Residue replacements in a nanobody designed against an acylphosphatase

The target is an acylphosphatase from Bacteroidota.

Target sequence: MGLLSLFRRVKRMVTPVVPHPDHLHYSIHIRGRVQGVWFRSSAAKKARELNLKGFIRHNHYDSLQIEVEGQKEDLEAFIDWCKEGPPLAKVEDLTVEPGALQGYKGFVIQ

Starting nanobody, numbered sequentially along the chain: QVQLVESGGGLVQAGGSLRLSCAASGRTFSRASIGWFRQAPGKERDIVAAISSNGGRTYYADSVKGRFTISRDNAKNTVYLQMNSLKPEDTAVYYCNANWVDSGTGLDEESWGQGTQVTVSS

The predicted pose of the binder on its target:
Amino acid sequence: MGLLSLFRRVKRMVTPVVPHPDHLHYSIHIRGRVQGVWFRSSAAKKARELNLKGFIRHNHYDSLQIEVEGQKEDLEAFIDWCKEGPPLAKVEDLTVEPGALQGYKGFVIQ
Amino acid sequence: QVQLVESGGGLVQAGGSLRLSCAASGRTFSRASIGWFRQAPGKERDIVAAISSNGGRTYYADSVKGRFTISRDNAKNTVYLQMNSLKPEDTAVYYCNANWVDSGTGLDEESWGQGTQVTVSS
């Protein structure tokens, strides 16, 4: 009774000893006037400031794809920045999807 | 495909004015957005002002709004930055940058100038 009771108490007190989410992966698709306005270079600078890893590339002349990993709070700040983009950009659509971690080592422009 | 040369920098007293020019060569100037960036010692290069290819859209950093004016003359392949009411905090190397979409690849391209020093004495 005592040992099982202690074990059950510890189990019921399964605290969030689960580590904070260390890294998440988001796929970000951006459409709009996003070409020829320093979007890729500005996004890379912002990602590095936030210690995020991944890449940015063109999809089409009016869209960009970003694959990015890092801490949840930093990812949220990056996504908020992407909603506006750099000066002269006009973001018309932005979608975000979670994905599996890839283990990127830096943030690169493709 | 675009070469950029900045000019017009120098030493000026606080409250003074300078006009920077960014002269471009190459066929893509009229299709490029042009930005002025600056880098103070020990700091990262930050955008100061930008102008769209047709001149219809402009941007100014808050620190220069009301004091600096960007303009372009596509016939002369030149972008200007008129800097008024200069402050010591405006001291930096000023760079122009052209950014355009290459018609062959569909990818963004950019080119930097070599920079021009602006020093504002108190």
């Amino acid at each position: 009774m005592g040992l099982l009771s202690l074990f059950r108490r510890v189990k019921r007190m399964v605290t969030p000893v689960v580590p904070h989410p260390d890294h998440l992966h988001y796929s970000i698709h951006i459409r709009g006037r996003v070409q020829g306005v320093w979007f890729r270079s500005s996004a890379a600078k912002k990602a590095r400031e936030l210690n995020l890893k991944g890449f940015i590339r063109h999809n089409h002349y009016d869209s960009l794809q970003i694959e990015v990993e890092g801490q949840k709070e930093d990812l949220e700040a990056f996504i908020d920045w992407c909603k506006e983009g750099p000066p002269l950009a006009k973001v018309e659509d932005l979608t975000v999807e979670p994905g599996a971690l890839q283990g990127y080592k830096g943030f690169v422009i493709q | 495909q675009v070469q950029l040369v900045e000019s017009g920098g120098g030493l000026v007293q606080a409250g003074g004015s300078l006009r920077l020019s960014c002269a471009a060569s190459g066929r893509t100037f009229s299709r490029a957005s042009i930005g002025w960036f600056r880098q103070a010692p020990g700091k990262e290069r930050d955008i100061v002002a930008a102008i769209s290819s047709n001149g219809g859209r402009t941007y100014y950093a808050d620190s220069v709004k009301g004091r600096f004016t960007i303009s372009r003359d596509n016939a002369k392949n030149t972008v200007y930055l008129q800097m008024n009411s200069l402050k010591p905090e405006d001291t930096a190397v000023y760079y122009c940058n052209a950014n355009w979409v290459d018609s062959g690849t569909g990818l963004d391209e950019e080119s930097w100038g070599q920079g021009t020093q602006v020093t504002v004495s108190s």

All structures and outcomes below are computed, and none has been measured in the laboratory.

The first mutant changes the nanobody's Ser33 to Ala and Asn99 to Asp. Both original residues touch the target's Gly36 and Trp38, with Ser33 hydrogen-bonding to the Gly36 backbone. The mutant ranks higher and becomes the baseline. In a shifted pose, Ala33 keeps only packing contacts, while Asp99 forms a salt bridge with target Arg40 and hydrogen bonds to the backbone of Val37 and Trp38. The carboxylate probably suits this site, though neither replacement is tested alone.

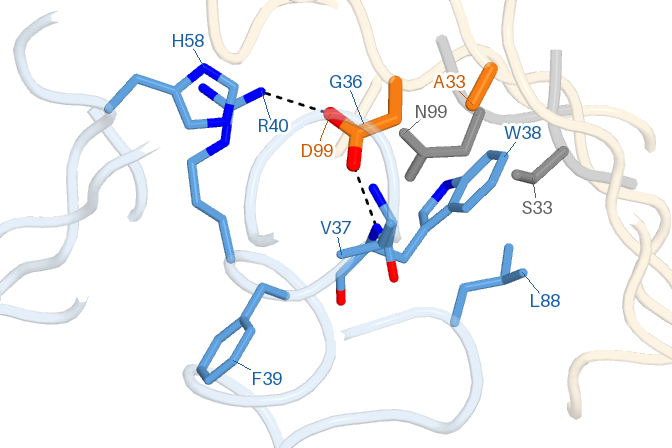
Asn99 to Asp and Ser33 to Ala near target Gly36, Trp38 and Arg40, with old side chains gray, new ones orange and target residues blue. Each close-up shows one of several predicted models, with close polar atoms joined by dashes; the discussion ignores those that don't recur across predictions.

The next mutant combines Ile34 to Met, Arg57 to Ser, Asp99 to Asn and Leu107 to Glu. Ile34 grazes target Trp38, Arg57 lies against the like-charged Arg33, Asp99 pairs with Arg40, and Leu107 contacts Arg40 and Ile109. Predicted affinity falls sharply, and no reliable pose emerges. Losing the charge at 99 may contribute.

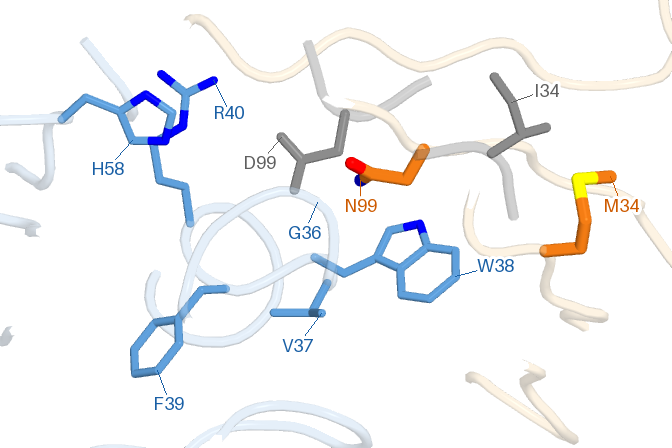
Asp99 to Asn and Ile34 to Met near target Trp38 and Arg40.

Arg57 to Ser and Asp99 to Asn are then joined by Ala33 to Ser, beside target Gly36 and Trp38, and Ser103 to Tyr, where the backbone hydrogen-bonds to target Arg40. This mutant ranks far lower, with its placement uncertain. The starting design docks with Ser33 and Asn99, so those reversions are unlikely to be the whole explanation.

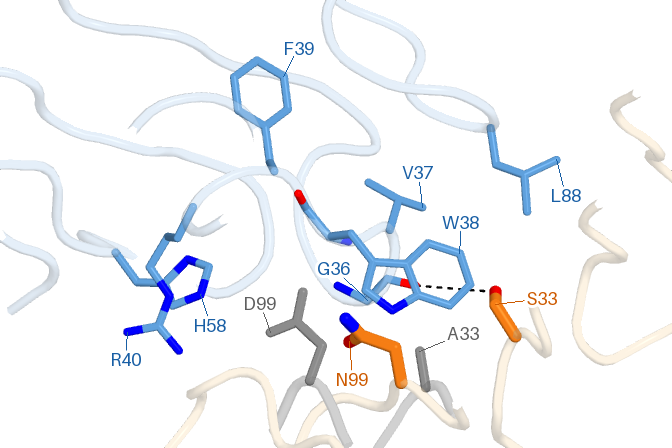
Asp99 to Asn and Ala33 to Ser near target Gly36, Trp38 and Arg40.

Another mutant carries Gly35 to Leu, Asn97 to Lys, Asp99 to Glu and Leu107 to Phe. Gly35 brushes target Trp38, Asn97 hydrogen-bonds to it, and the other two meet Arg40. It is a much poorer predicted binder, without a dependable pose. Glu retains the charge, but four larger side chains may crowd the site.

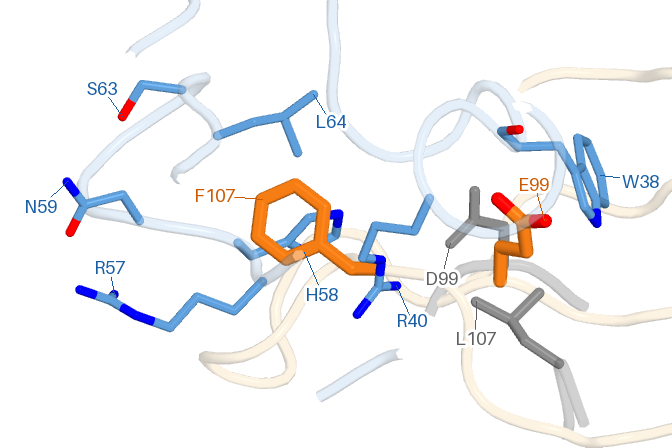
Asp99 to Glu and Leu107 to Phe, laid onto the baseline pose near target Trp38, Arg40 and His58.

Ile34 to Met and Leu107 to Glu are next combined with Ser103 to Val and Gly104 to Tyr. Ser103 bonds to target Arg40, while Gly104 skims Arg40, Ile109 and Gln110. The mutant ranks lower. Tyr104 gains contact with Gln110, but this apparently cannot offset the lost hydrogen bond at 103 and lost packing at 107.

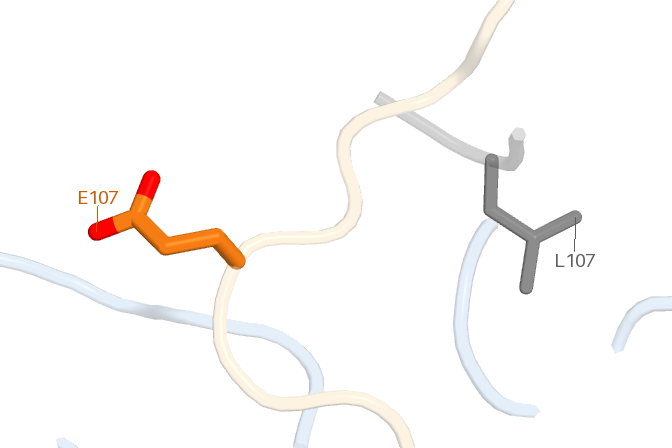
Leu107 to Glu, with the baseline laid onto the new pose and no target residue close enough to draw.

Asp99 to His and Leu107 to Ile alter two residues touching target Arg40. Predicted affinity falls steeply, and the complex cannot be modelled reliably. As Ile is a conservative substitute, the missing carboxylate is the likelier cause.

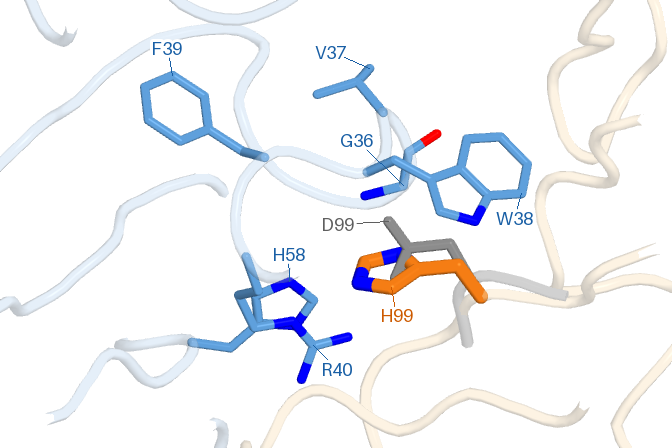
Asp99 to His, laid onto the baseline pose near target Val37, Trp38 and Arg40.

The following mutant has Ile34 to Met, Tyr59 to Arg, Asp99 to Gly and Leu107 to Gln. Beyond the contacts with target Trp38 and Arg40, this affects Tyr59, which rests on Pro87 and Leu88. It ranks much lower and has no clear pose, plausibly because it sacrifices both nonpolar packing and the salt bridge.

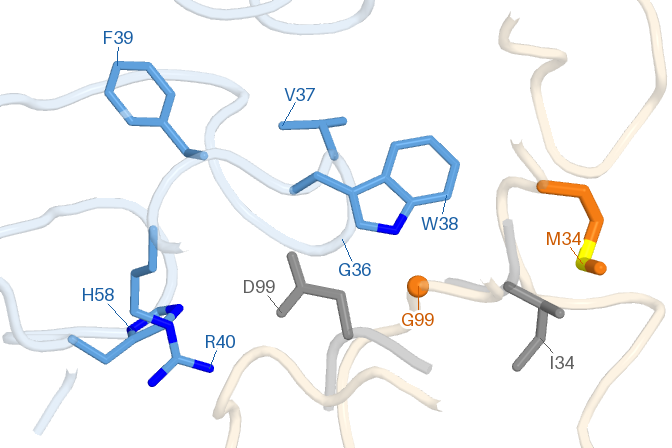
Asp99 to Gly and Ile34 to Met near target Trp38 and Arg40.

Ala33 to Leu and Ser103 to Thr change residues contacting target Gly36 and Trp38, and Arg40, respectively. The result is a poorer predicted binder. Leu33 keeps the same partners and the nanobody's Leu107 reaches Trp38, but the backbone hydrogen bonds from 103 to Arg40 and from 101 to target His58 disappear. Extra bulk may displace the CDR3 loop.

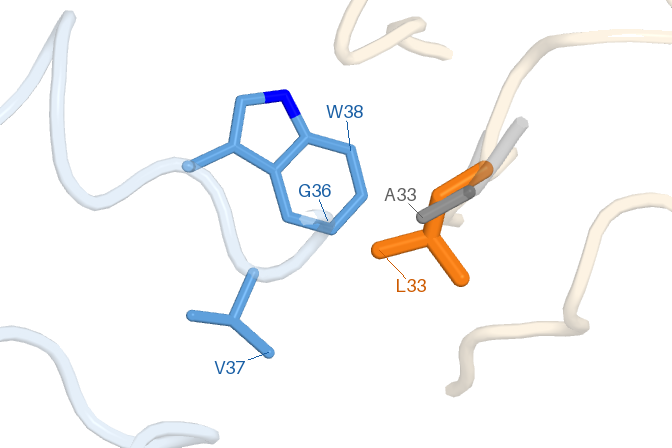
Ala33 to Leu beside target Gly36, Val37 and Trp38.

Tyr59 to Glu is paired with Asn97 to Leu, at the contacts with target Pro87, Leu88 and Trp38. The pair ranks far lower and gives no trustworthy pose. Glu is probably ill suited to a nonpolar patch, and the Leu side chain cannot hydrogen-bond.

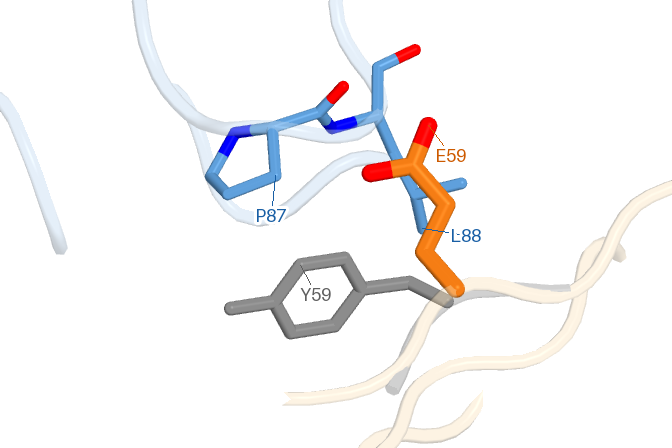
Tyr59 to Glu, laid onto the baseline pose beside target Pro87 and Leu88.

Gly35 to Asp and Asn97 to Glu, both near target Trp38, come with Trp100 to Asp and Leu107 to Phe, both contacting Arg40. Predicted affinity falls markedly, leaving the pose unresolved. Burying acidic groups near the tryptophan ring may be costly.

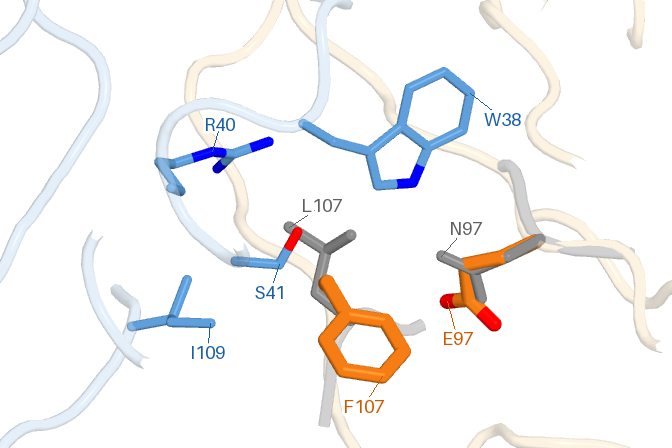
Leu107 to Phe and Asn97 to Glu, laid onto the baseline pose near target Trp38, Arg40 and Ile109.

Tyr59 to Ile and Asp99 to Ser replace the ring on target Pro87 and Leu88 and the partner of Arg40. This is a far poorer predicted binder, with no convincing placement. Smaller side chains presumably cannot reproduce these contacts, although the two effects are inseparable.

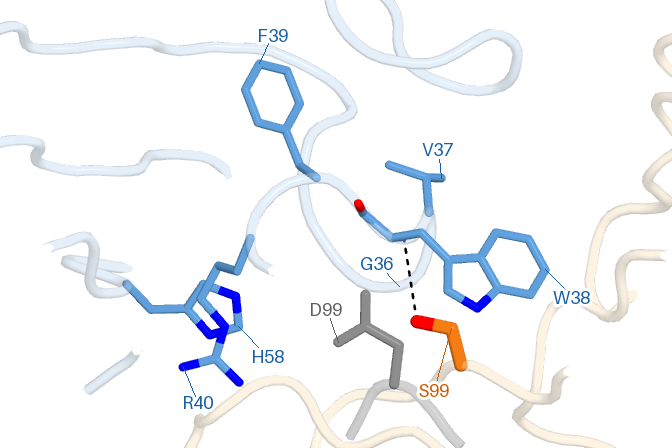
Asp99 to Ser near target Val37, Trp38 and Arg40.

Trp100 to Gly and Val101 to Thr change CDR3 residues whose backbones hydrogen-bond to target Arg40 and His58, respectively. Predicted affinity rises, and both replacements enter the baseline. The pose shifts, with Gly100 keeping its bond and Thr101 only brushing His58. The tryptophan side chain seems dispensable, but the contacts do not explain the gain.

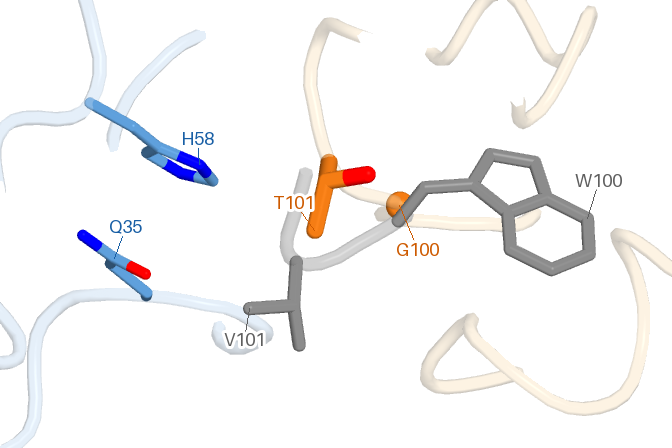
Trp100 to Gly and Val101 to Thr near target Gln35 and His58.

The next replacements are Ile34 to Thr, Ser52 to Tyr, Arg57 to Ser and Gly104 to Lys. Ile34 grazes target Trp38, Arg57 abuts Arg33, and the other two lack lasting contacts. The mutant ranks higher, and all four are carried forward. As the pose moves, Tyr52 settles against target Arg33 and Val37, Ser57 hydrogen-bonds to Arg33, and the Lys104 backbone bonds to Arg40. The nanobody's Ala33 also gains a backbone bond to Gly36. Added packing and relief of charge repulsion may both help, though earlier mutants containing Ser57 rank far lower.

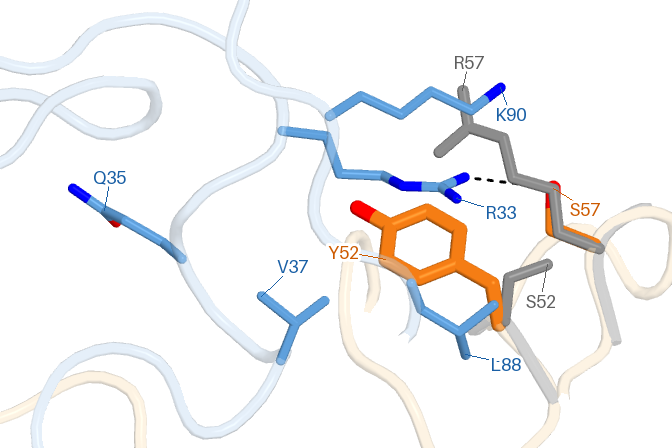
Arg57 to Ser and Ser52 to Tyr near target Arg33 and Val37, with the previous baseline laid onto the new pose.

Tyr52 to Arg and Asn97 to Ile alter the contacts with target Arg33 and Val37 and the hydrogen bond to Trp38. The mutant ranks much lower and cannot be placed with confidence. Arg52 may repel Arg33, while Ile97 offers no polar group.

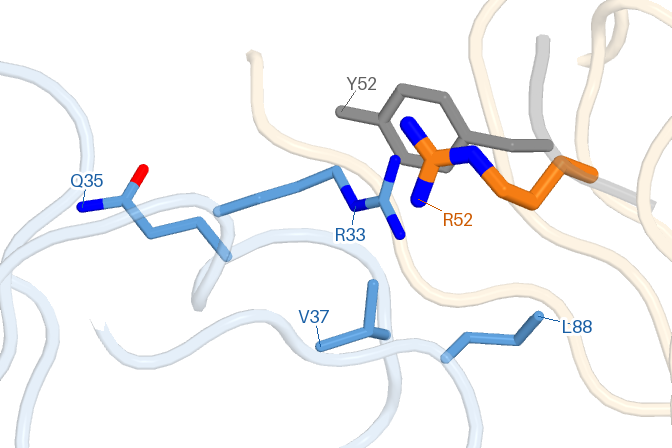
Tyr52 to Arg near target Arg33 and Val37.

Ala33 to Gly is combined with Thr58 to Ser. Ala33 touches target Gly36 and Trp38, and Thr58 lightly meets Leu88. Predicted affinity falls. Gly33 keeps the backbone bond but loses the Trp38 contact, suggesting that the methyl group is useful.

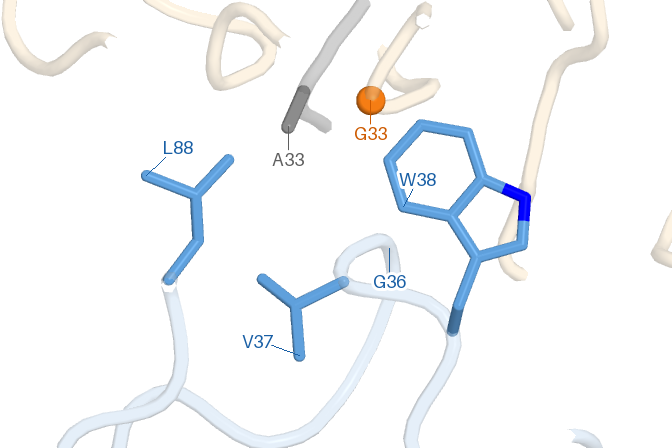
Ala33 to Gly near target Gly36 and Trp38.

Another mutant has Ala32 to Asp, Tyr52 to Phe, Ser103 to Arg and Gly106 to Val. Tyr52 lies on target Arg33 and Val37, while the others graze Gly36, Arg40 and Trp38, respectively. It ranks far lower. Phe52 moves onto Leu88 and Val106 meets Ile109, but the nanobody's hydrogen bonds to Gly36 and Arg33 vanish. Those losses probably outweigh the new packing.

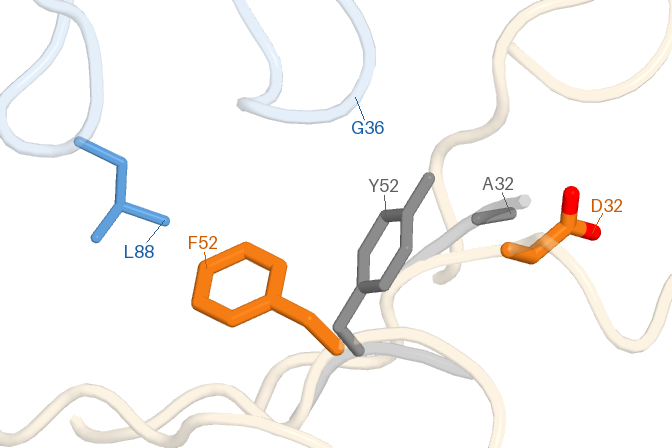
Tyr52 to Phe and Ala32 to Asp near target Gly36 and Leu88, with the baseline laid onto the new pose.

Thr34 to Phe and Ala98 to Asp, both bordering target Trp38, accompany Tyr52 to Glu, at Arg33 and Val37, and Asp102 to Tyr, whose backbone bonds to Arg40. Predicted affinity falls greatly, with no credible pose. Altered size and charge may distort the loops, but no single cause can be identified.

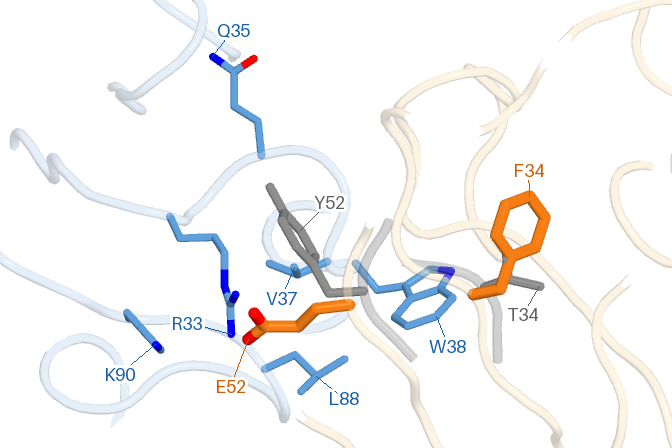
Tyr52 to Glu and Thr34 to Phe, laid onto the baseline pose near target Arg33, Val37 and Trp38.

The best design overall is the remaining baseline, with Ala33, Thr34, Tyr52, Ser57, Asp99, Gly100, Thr101 and Lys104. It ranks far above the start and has a confidently predicted interface.

Final sequence: QVQLVESGGGLVQAGGSLRLSCAASGRTFSRAATGWFRQAPGKERDIVAAIYSNGGSTYYADSVKGRFTISRDNAKNTVYLQMNSLKPEDTAVYYCNADGTDSKTGLDEESWGQGTQVTVSS

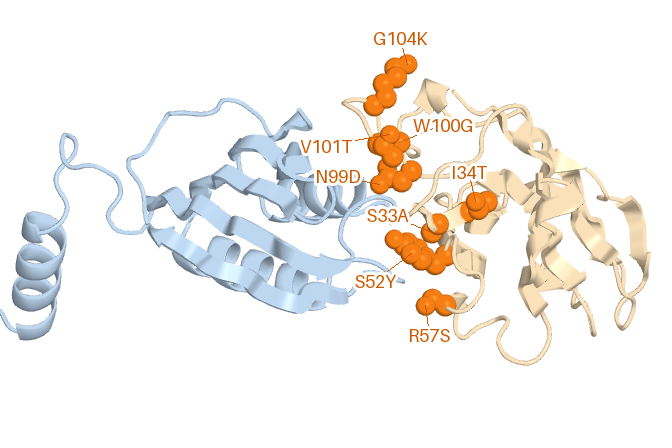
The final complex, with the target pale blue, the nanobody pale orange and side chains differing from the start as orange spheres.

The predictions favor a binder that surrounds target Trp38 with a small Ala33, nonpolar Phe37 and Ala50, and a hydrogen-bonding Asn97. Target Arg40 is best met by the short carboxylate of Asp99 and by CDR3 backbone bonds from positions 100, 102 and 104. Tyr59 covers target Pro87 and Leu88, Tyr52 and neutral Ser57 suit target Arg33, and Leu107 adds nonpolar packing. The predictions disfavor replacing Asp99, Asn97 or either of these tyrosines, adding bulk or charge around Trp38, and placing positive charge beside Arg33. Because every mutant carries several replacements, these preferences remain inferences.